Side-chain swaps in an antibody Fv against TnpA

The target is TnpA from Helicobacter pylori, possibly a single domain of it. The site is mostly helical, with neighbouring strand and loop residues.

Target sequence: MRKNHYPLRGYISTNRSKHNLKAHLILVCKYRKKLLQGDLNNFIKSVIDEIATQSHFIIIAMESDIDHLHLMVQYIPRMSISSIIAKIKQITTYRVWRDKRFIPLLQKHFWKEKLFGLMDFCLLYR

Starting Fv: VH: QVQLQQSGPRLVRPSQTLSLTCAISGDSVSAGKVAWSWIRQSPSRGLEWLGRTEYNDSWLNDYAVSVKSRITVNPDTSRNQFTLQLNSVTPEDTALYYCARFAYQTGALDIWGQGTLVTVSS VL: QSALTQPASVSGSPGQSITISCTGTSSDVGDLKDLSWYQQHPDKAPKVLLYEVSKRASGVSSRFSGSKSGNTASLTISGLQAEDQADYHCSSVDINIKVVFGGGTKLTVL

This is the structural model for those sequences.
Amino acid sequence: MRKNHYPLRGYISTNRSKHNLKAHLILVCKYRKKLLQGDLNNFIKSVIDEIATQSHFIIIAMESDIDHLHLMVQYIPRMSISSIIAKIKQITTYRVWRDKRFIPLLQKHFWKEKLFGLMDFCLLYR
Amino acid sequence: QVQLQQSGPRLVRPSQTLSLTCAISGDSVSAGKVAWSWIRQSPSRGLEWLGRTEYNDSWLNDYAVSVKSRITVNPDTSRNQFTLQLNSVTPEDTALYYCARFAYQTGALDIWGQGTLVTVSS
Amino acid sequence: QSALTQPASVSGSPGQSITISCTGTSSDVGDLKDLSWYQQHPDKAPKVLLYEVSKRASGVSSRFSGSKSGNTASLTISGLQAEDQADYHCSSVDINIKVVFGGGTKLTVL
């Protein structure tokens, strides 16, 4: 009766394919700043797509909501989810601070510091 | 003032592991916003980035595709240093090896070690 | 076959200006906003000269300047001096912030 009511257990047991592990990631903008709008949102999503292509994990779904971003990723057991998260945070931060379109907005919100990582992590489902 | 001091053997036999150490003064190996890198230089390939270790909420490594299967870069927080290990070396790994600090603020390698010439020969 | 292409050598006489080019040959290096330049004297480690195309590192003479146009960055050395004879390397990063170097340029001061 109860084994089918543990979706995490069934989800975790699939490891027979190239991309057989899935995770739902929530990345929240630092200090809950409402940054994921307009050109910046589109740019961050495009950077995350490029990271996935270069790192050989698959983005199943990606949706943003003003101050946070939802990712569903598929990856292989050799990859650590914490390293995927760290790479996303690091590369997105680096890239936005190097694009002059976004520097005024970022300086307005983070004027005393270039924050390492624009987003915090919250893992909802492994 | 940040300085990088390299150490390690200069002669390695084929099929063995090349191991080098880079000691850091004036900064911490666990400092954020930097990456601790290894670069090598040879007449045939010029400067070649090999990989890095860095701390960003956790330790992360990244490596050049050309050496990815053979390389490890490790931090040592207790000694404030980081190491290069390159397994299964061949004469093509003969090169001048540098450690260097990459600064995310500038996007550049702003501090370099003195260099260590490593010869791989039988 | 580097993603960054430099001429193998350039030469100039004392007092002249010379320019060393660095051209991105791959989308991996993007628009070169992160382009840096390094000077390397014989038997010495490289030393950063410029970062972010045109910003001088601390202690670097204003005789060294940088620019870019399209996919080509340029290092210009004005008032050429004998001490400028060295190898010059450009460098950028790919999308994953892995470092890429050009092939290097040997500057000879005549």

Every structure and outcome here reflects a computer model's view of the interface, not a laboratory measurement. Numbering runs sequentially along each chain. Binder residues are marked VH or VL, and unmarked residues are TnpA's. Each candidate is built on and compared with the parent sequence, the best design so far.

1. Q: VH N56 grazes Q90 and F116, and VL V93 rests on Y94. Do VH N56G and VL V93I compromise binding?

A: Yes, predicted binding is compromised, so the parent sequence stays. No reliable pose emerges, leaving no contacts to explain why. Glycine may loosen CDR-H2.

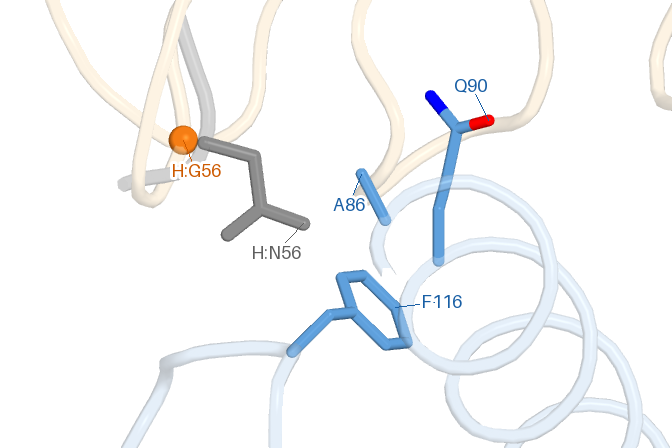
VH N56G near A86, Q90 and F116, with the old side chain gray, the new residue orange and target residues blue. In every panel, a dashed line is a polar contact in that particular model; the text follows the consensus of the predictions, so the two can differ.

2. Q: VH N56 brushes Q90 and F116, and VH T106 brushes R98. Are VH N56Y and VH T106D a gain-of-affinity pair?

A: No, predicted affinity is about the same, and neither swap is kept. The tyrosine lies against A86, K89 and Q90, while the aspartate hardly reaches R98. The added packing brings no evident net benefit.

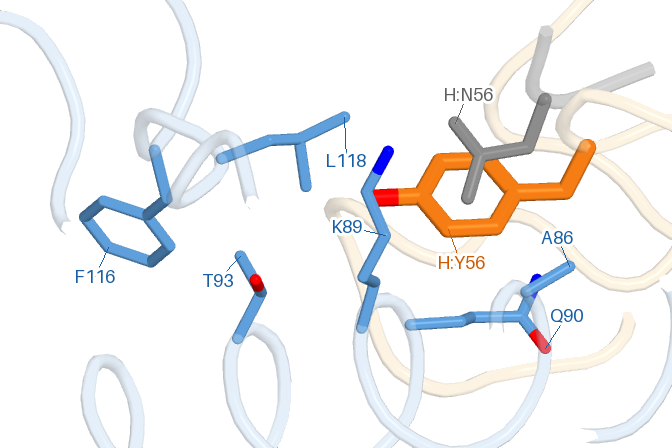
VH N56Y beside A86, K89, Q90 and T93.

3. Q: VL V93 sits against Y94, and VL N96 against I91. How do VL V93I and VL N96D alter the interaction?

A: The modelled interaction is enhanced, and both swaps enter the parent sequence. VL D96 forms a salt bridge with K87, which may outweigh some lost packing: VL I93 only skims Y94, and VL I95 leaves E50.

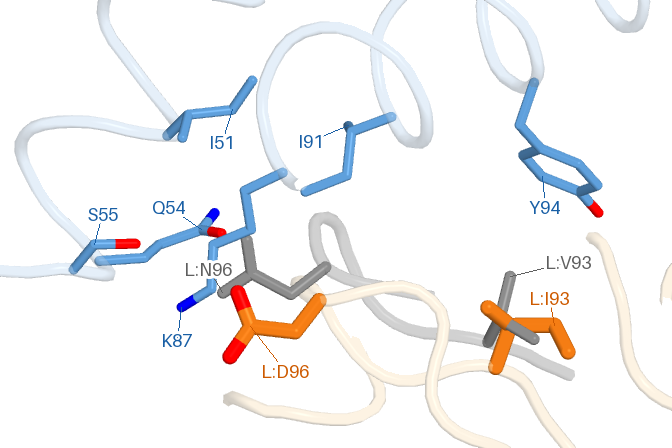
VL N96D and VL V93I with K87, I91 and Y94.

4. Q: VH F102 packs against Y94, and VH T106 grazes R98. Is the candidate with VH F102A and VH T106K a stronger binder?

A: No, it is predicted to be weaker. The alanine makes no lasting contact, the lysine just brushes R98, and VH S58 loses its hydrogen bond to K89. New contacts elsewhere with Q90 and Y94 apparently cannot offset the missing ring or the added positive charge.

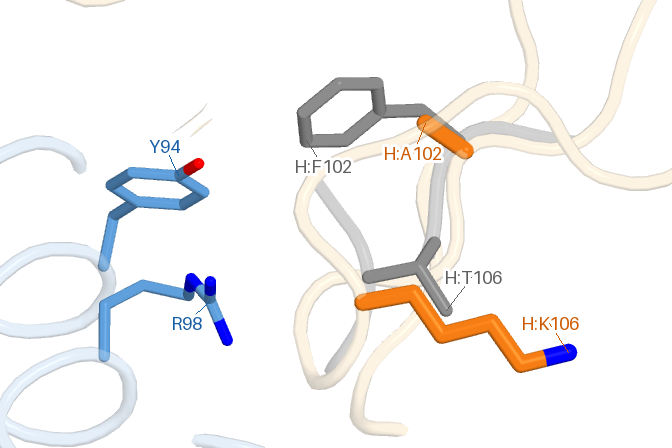
VH F102A and VH T106K near Y94 and R98.

5. Q: VH S58 hydrogen-bonds to K89, and VL K33 lies near the like-charged R95. Should we worry about VH S58F with VL K33R?

A: Yes, binding is predicted to worsen. The arginine gains a salt bridge to E50 but remains near R95, and the phenylalanine scarcely meets K89. The lost hydrogen bond may matter, as may packing lost at K114 and M119.

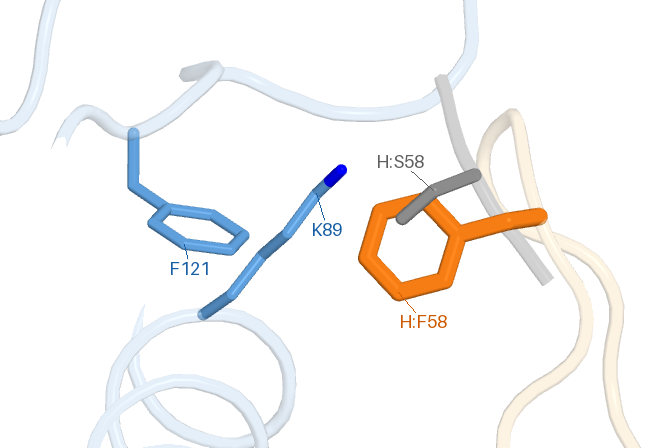
VH S58F beside K89 and F121.

6. Q: VH T106 and VH G107 both skim R98, and the glycine also skims Y94. Do VH T106D and VH G107R compromise binding?

A: Yes, severely, in the prediction. The pose shifts, the aspartate has no steady partner, and CDR-H2 loses hydrogen bonds to T93 and K89. The new arginine meets Y94 but sits near R98, suggesting repulsion and crowding.

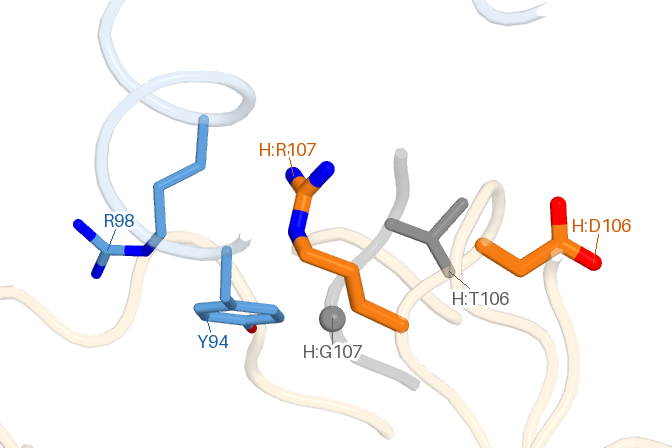
VH G107R and VH T106D with Y94 and R98.

7. Q: VL D34 hydrogen-bonds to Y94 and forms a salt bridge with R98, while VL D96 pairs with K87. Do VL D34W and VL D96I raise affinity?

A: No, predicted affinity falls sharply. The Fv cannot be placed with confidence. Replacing two acidic partners of basic target residues with hydrophobic groups is a plausible cause.

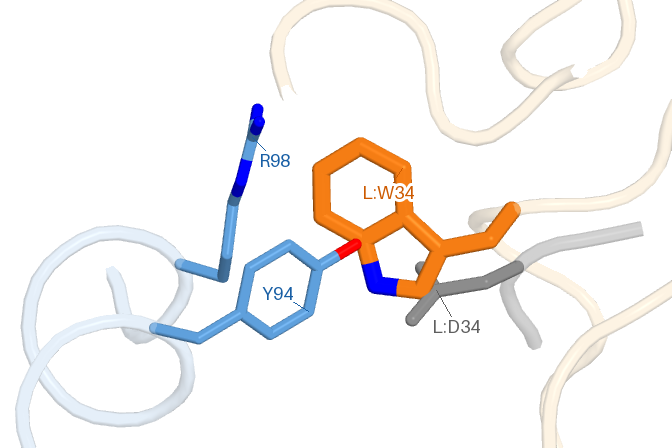
VL D34W beside Y94 and R98.

8. Q: VH Y104 lies against T93 and Y94, with a backbone hydrogen bond to R98. VL E52 packs and forms a salt bridge with R98. How do VH Y104Q and VL E52Q alter the interaction?

A: The modelled interaction is greatly diminished. VH Q104 only grazes Y94 and R98, and VL Q52 still meets R98 but without the charge. Either loss could contribute.

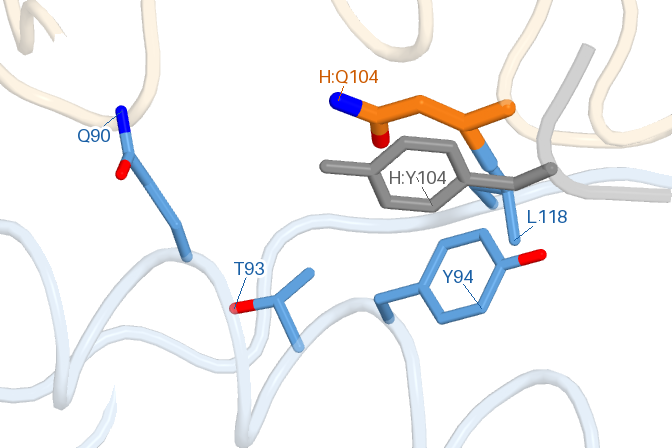
VH Y104Q among Q90, T93, Y94 and L118.

9. Q: In the current parent sequence, VH N56 hydrogen-bonds to T93 and VL E52 pairs with R98. Do VH N56S and VL E52F make a stronger binder?

A: No, a weaker one is predicted. The pose moves, the serine loses steady contact, and the phenylalanine rests on R98 without a salt bridge. The lost polar contacts probably outweigh gains such as a salt bridge from VH D57 to K89.

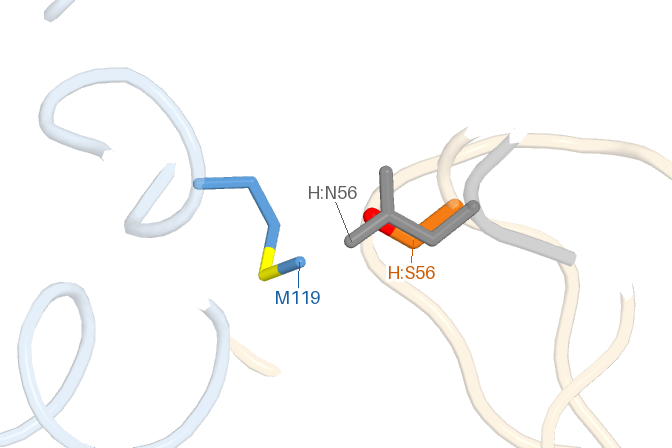
VH N56S and M119, with the old binder laid onto the new pose.

10. Q: VH N56 hydrogen-bonds to T93, while VL V99 has no steady target contact. Are VH N56L and VL V99W cause for worry?

A: No, they are expected to enhance binding, and both are carried forward. The leucine nestles against K89, Q90, T93 and L115. VH D57 gains a salt bridge to K89 as VH S58 loses its hydrogen bond there. Leucine's broad packing is a likely reason, though the tryptophan, also without steady contact, could help indirectly.

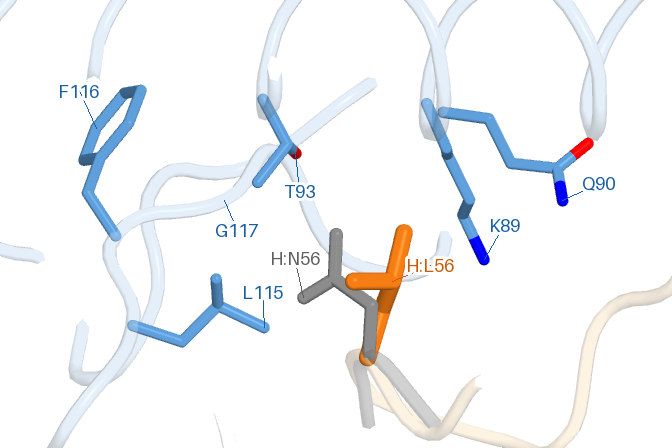
VH N56L among K89, Q90, T93 and L115.

11. Q: VH L60 covers A86, K89 and Q90, and VH Y104 contacts T93, Y94 and R98. Do VH L60I and VH Y104F compromise binding?

A: Yes, predicted binding suffers. The isoleucine retains only Q90, and the phenylalanine keeps Y94 and the backbone bond to R98 but loses T93. Even conservative swaps seem to spoil the fit.

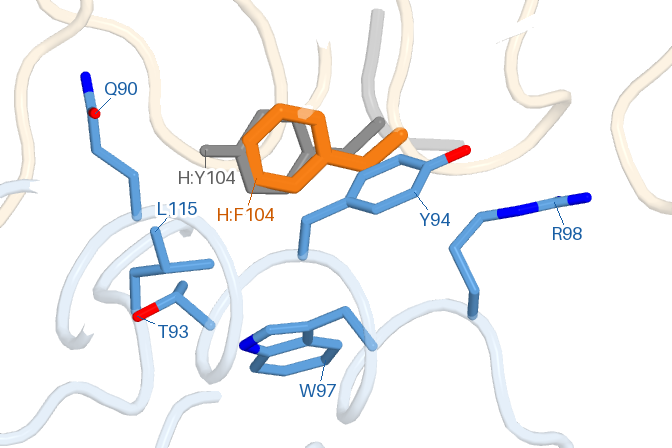
VH Y104F near T93, Y94, W97 and R98.

12. Q: VH R52 lightly touches Q90, while VH Y104 meets T93, Y94 and R98. Do VH R52N and VH Y104L bring a gain in affinity?

A: No, computed affinity is much lower, and no dependable pose results. Leucine may be a poor substitute for the flat ring, or the arginine may support the binder's loops.

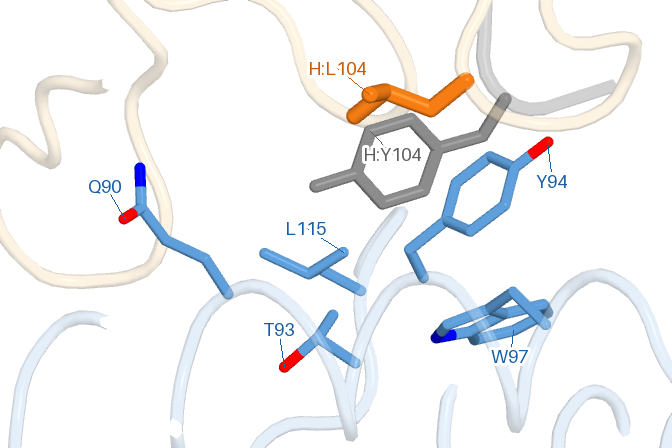
VH Y104L near T93, Y94 and W97, with the candidate laid onto the earlier pose.

13. Q: VL I93 skims Y94, and VL I97 rests on I91 and Y94. How do VL I93V and VL I97V change the interaction?

A: The predicted interaction is enhanced, and both swaps are kept. The restored VL V93 packs against Y94, and VL V97 retains both partners. R98 gains a backbone hydrogen bond from VH T106 and packing from VL D34, although VL D96 loses its salt bridge to K87. Smaller side chains may let the Fv settle closer.

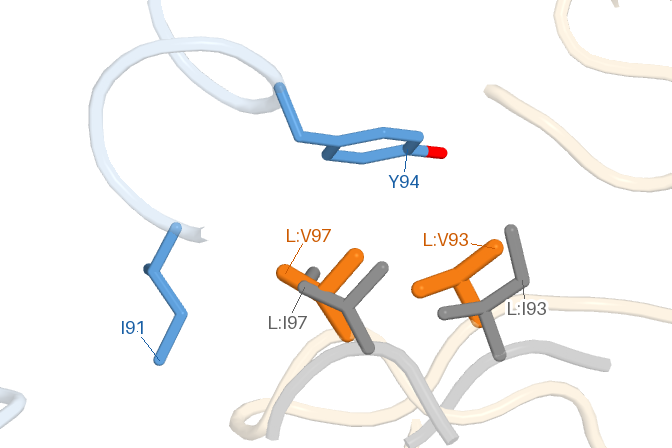
VL I97V and VL I93V beside I91 and Y94.

14. Q: VH E54 hydrogen-bonds to Q90. VH D57 pairs with K89, touches M119 and lies near the like-charged D120. Is the candidate with VH E54L and VH D57E a stronger binder?

A: No, it is modelled as weaker. The leucine meets Q90 without a hydrogen bond, and the longer glutamate turns to C122 and a salt bridge with K30. The original polar pairings seem to suit better, even though Q90 finds other hydrogen bonds.

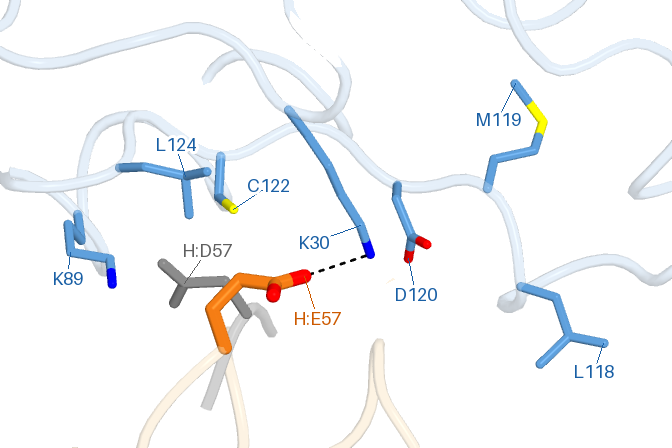
VH D57E among K30, K89, M119 and C122.

15. Q: VH R52 grazes Q90, and VL K33 now hydrogen-bonds to the backbone of R98. Should we worry about VH R52D with VL K33R?

A: Yes, binding is predicted to worsen greatly. With no trustworthy pose, the cause is uncertain. Reversing a charge near the acidic VH E54 might disturb CDR-H2.

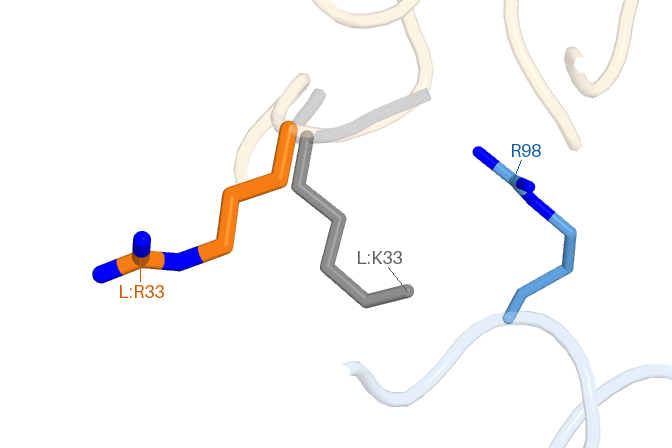
VL K33R near R98, with the candidate laid onto the earlier pose.

Candidate 13 is the best overall, with a confidently modelled interface and far better predicted binding than the start. It carries VH N56L, VL N96D, VL I97V and VL V99W.

Final Fv: VH: QVQLQQSGPRLVRPSQTLSLTCAISGDSVSAGKVAWSWIRQSPSRGLEWLGRTEYLDSWLNDYAVSVKSRITVNPDTSRNQFTLQLNSVTPEDTALYYCARFAYQTGALDIWGQGTLVTVSS VL: QSALTQPASVSGSPGQSITISCTGTSSDVGDLKDLSWYQQHPDKAPKVLLYEVSKRASGVSSRFSGSKSGNTASLTISGLQAEDQADYHCSSVDIDVKWVFGGGTKLTVL

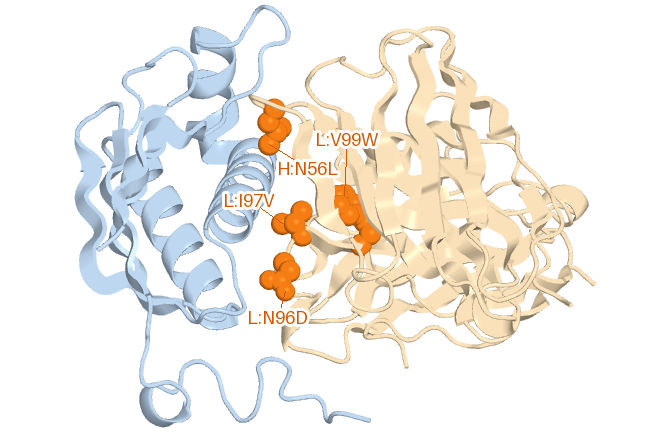
The final complex, with TnpA pale blue, the Fv pale orange and side chains that differ from the start as orange spheres.

The predictions favor a binder that surrounds Y94 and R98. Y94 takes aromatic rings at VH F102 and VH Y104, plus compact valines at VL 93 and VL 97. R98 takes acidic partners at VL D34 and VL E52, plus backbone hydrogen bonds from CDR-H3. Around K89 and Q90, the favored set is leucine at VH 56 and VH 60 for packing, with VH E54 and VH D57 for polar contacts.

Because the swaps come in pairs, single-position lessons remain inferences. The predictions disfavor removing those rings or acids, shrinking VH 56, adding positive charge to CDR-H3 near R98, and replacing VH R52 despite its slight contact.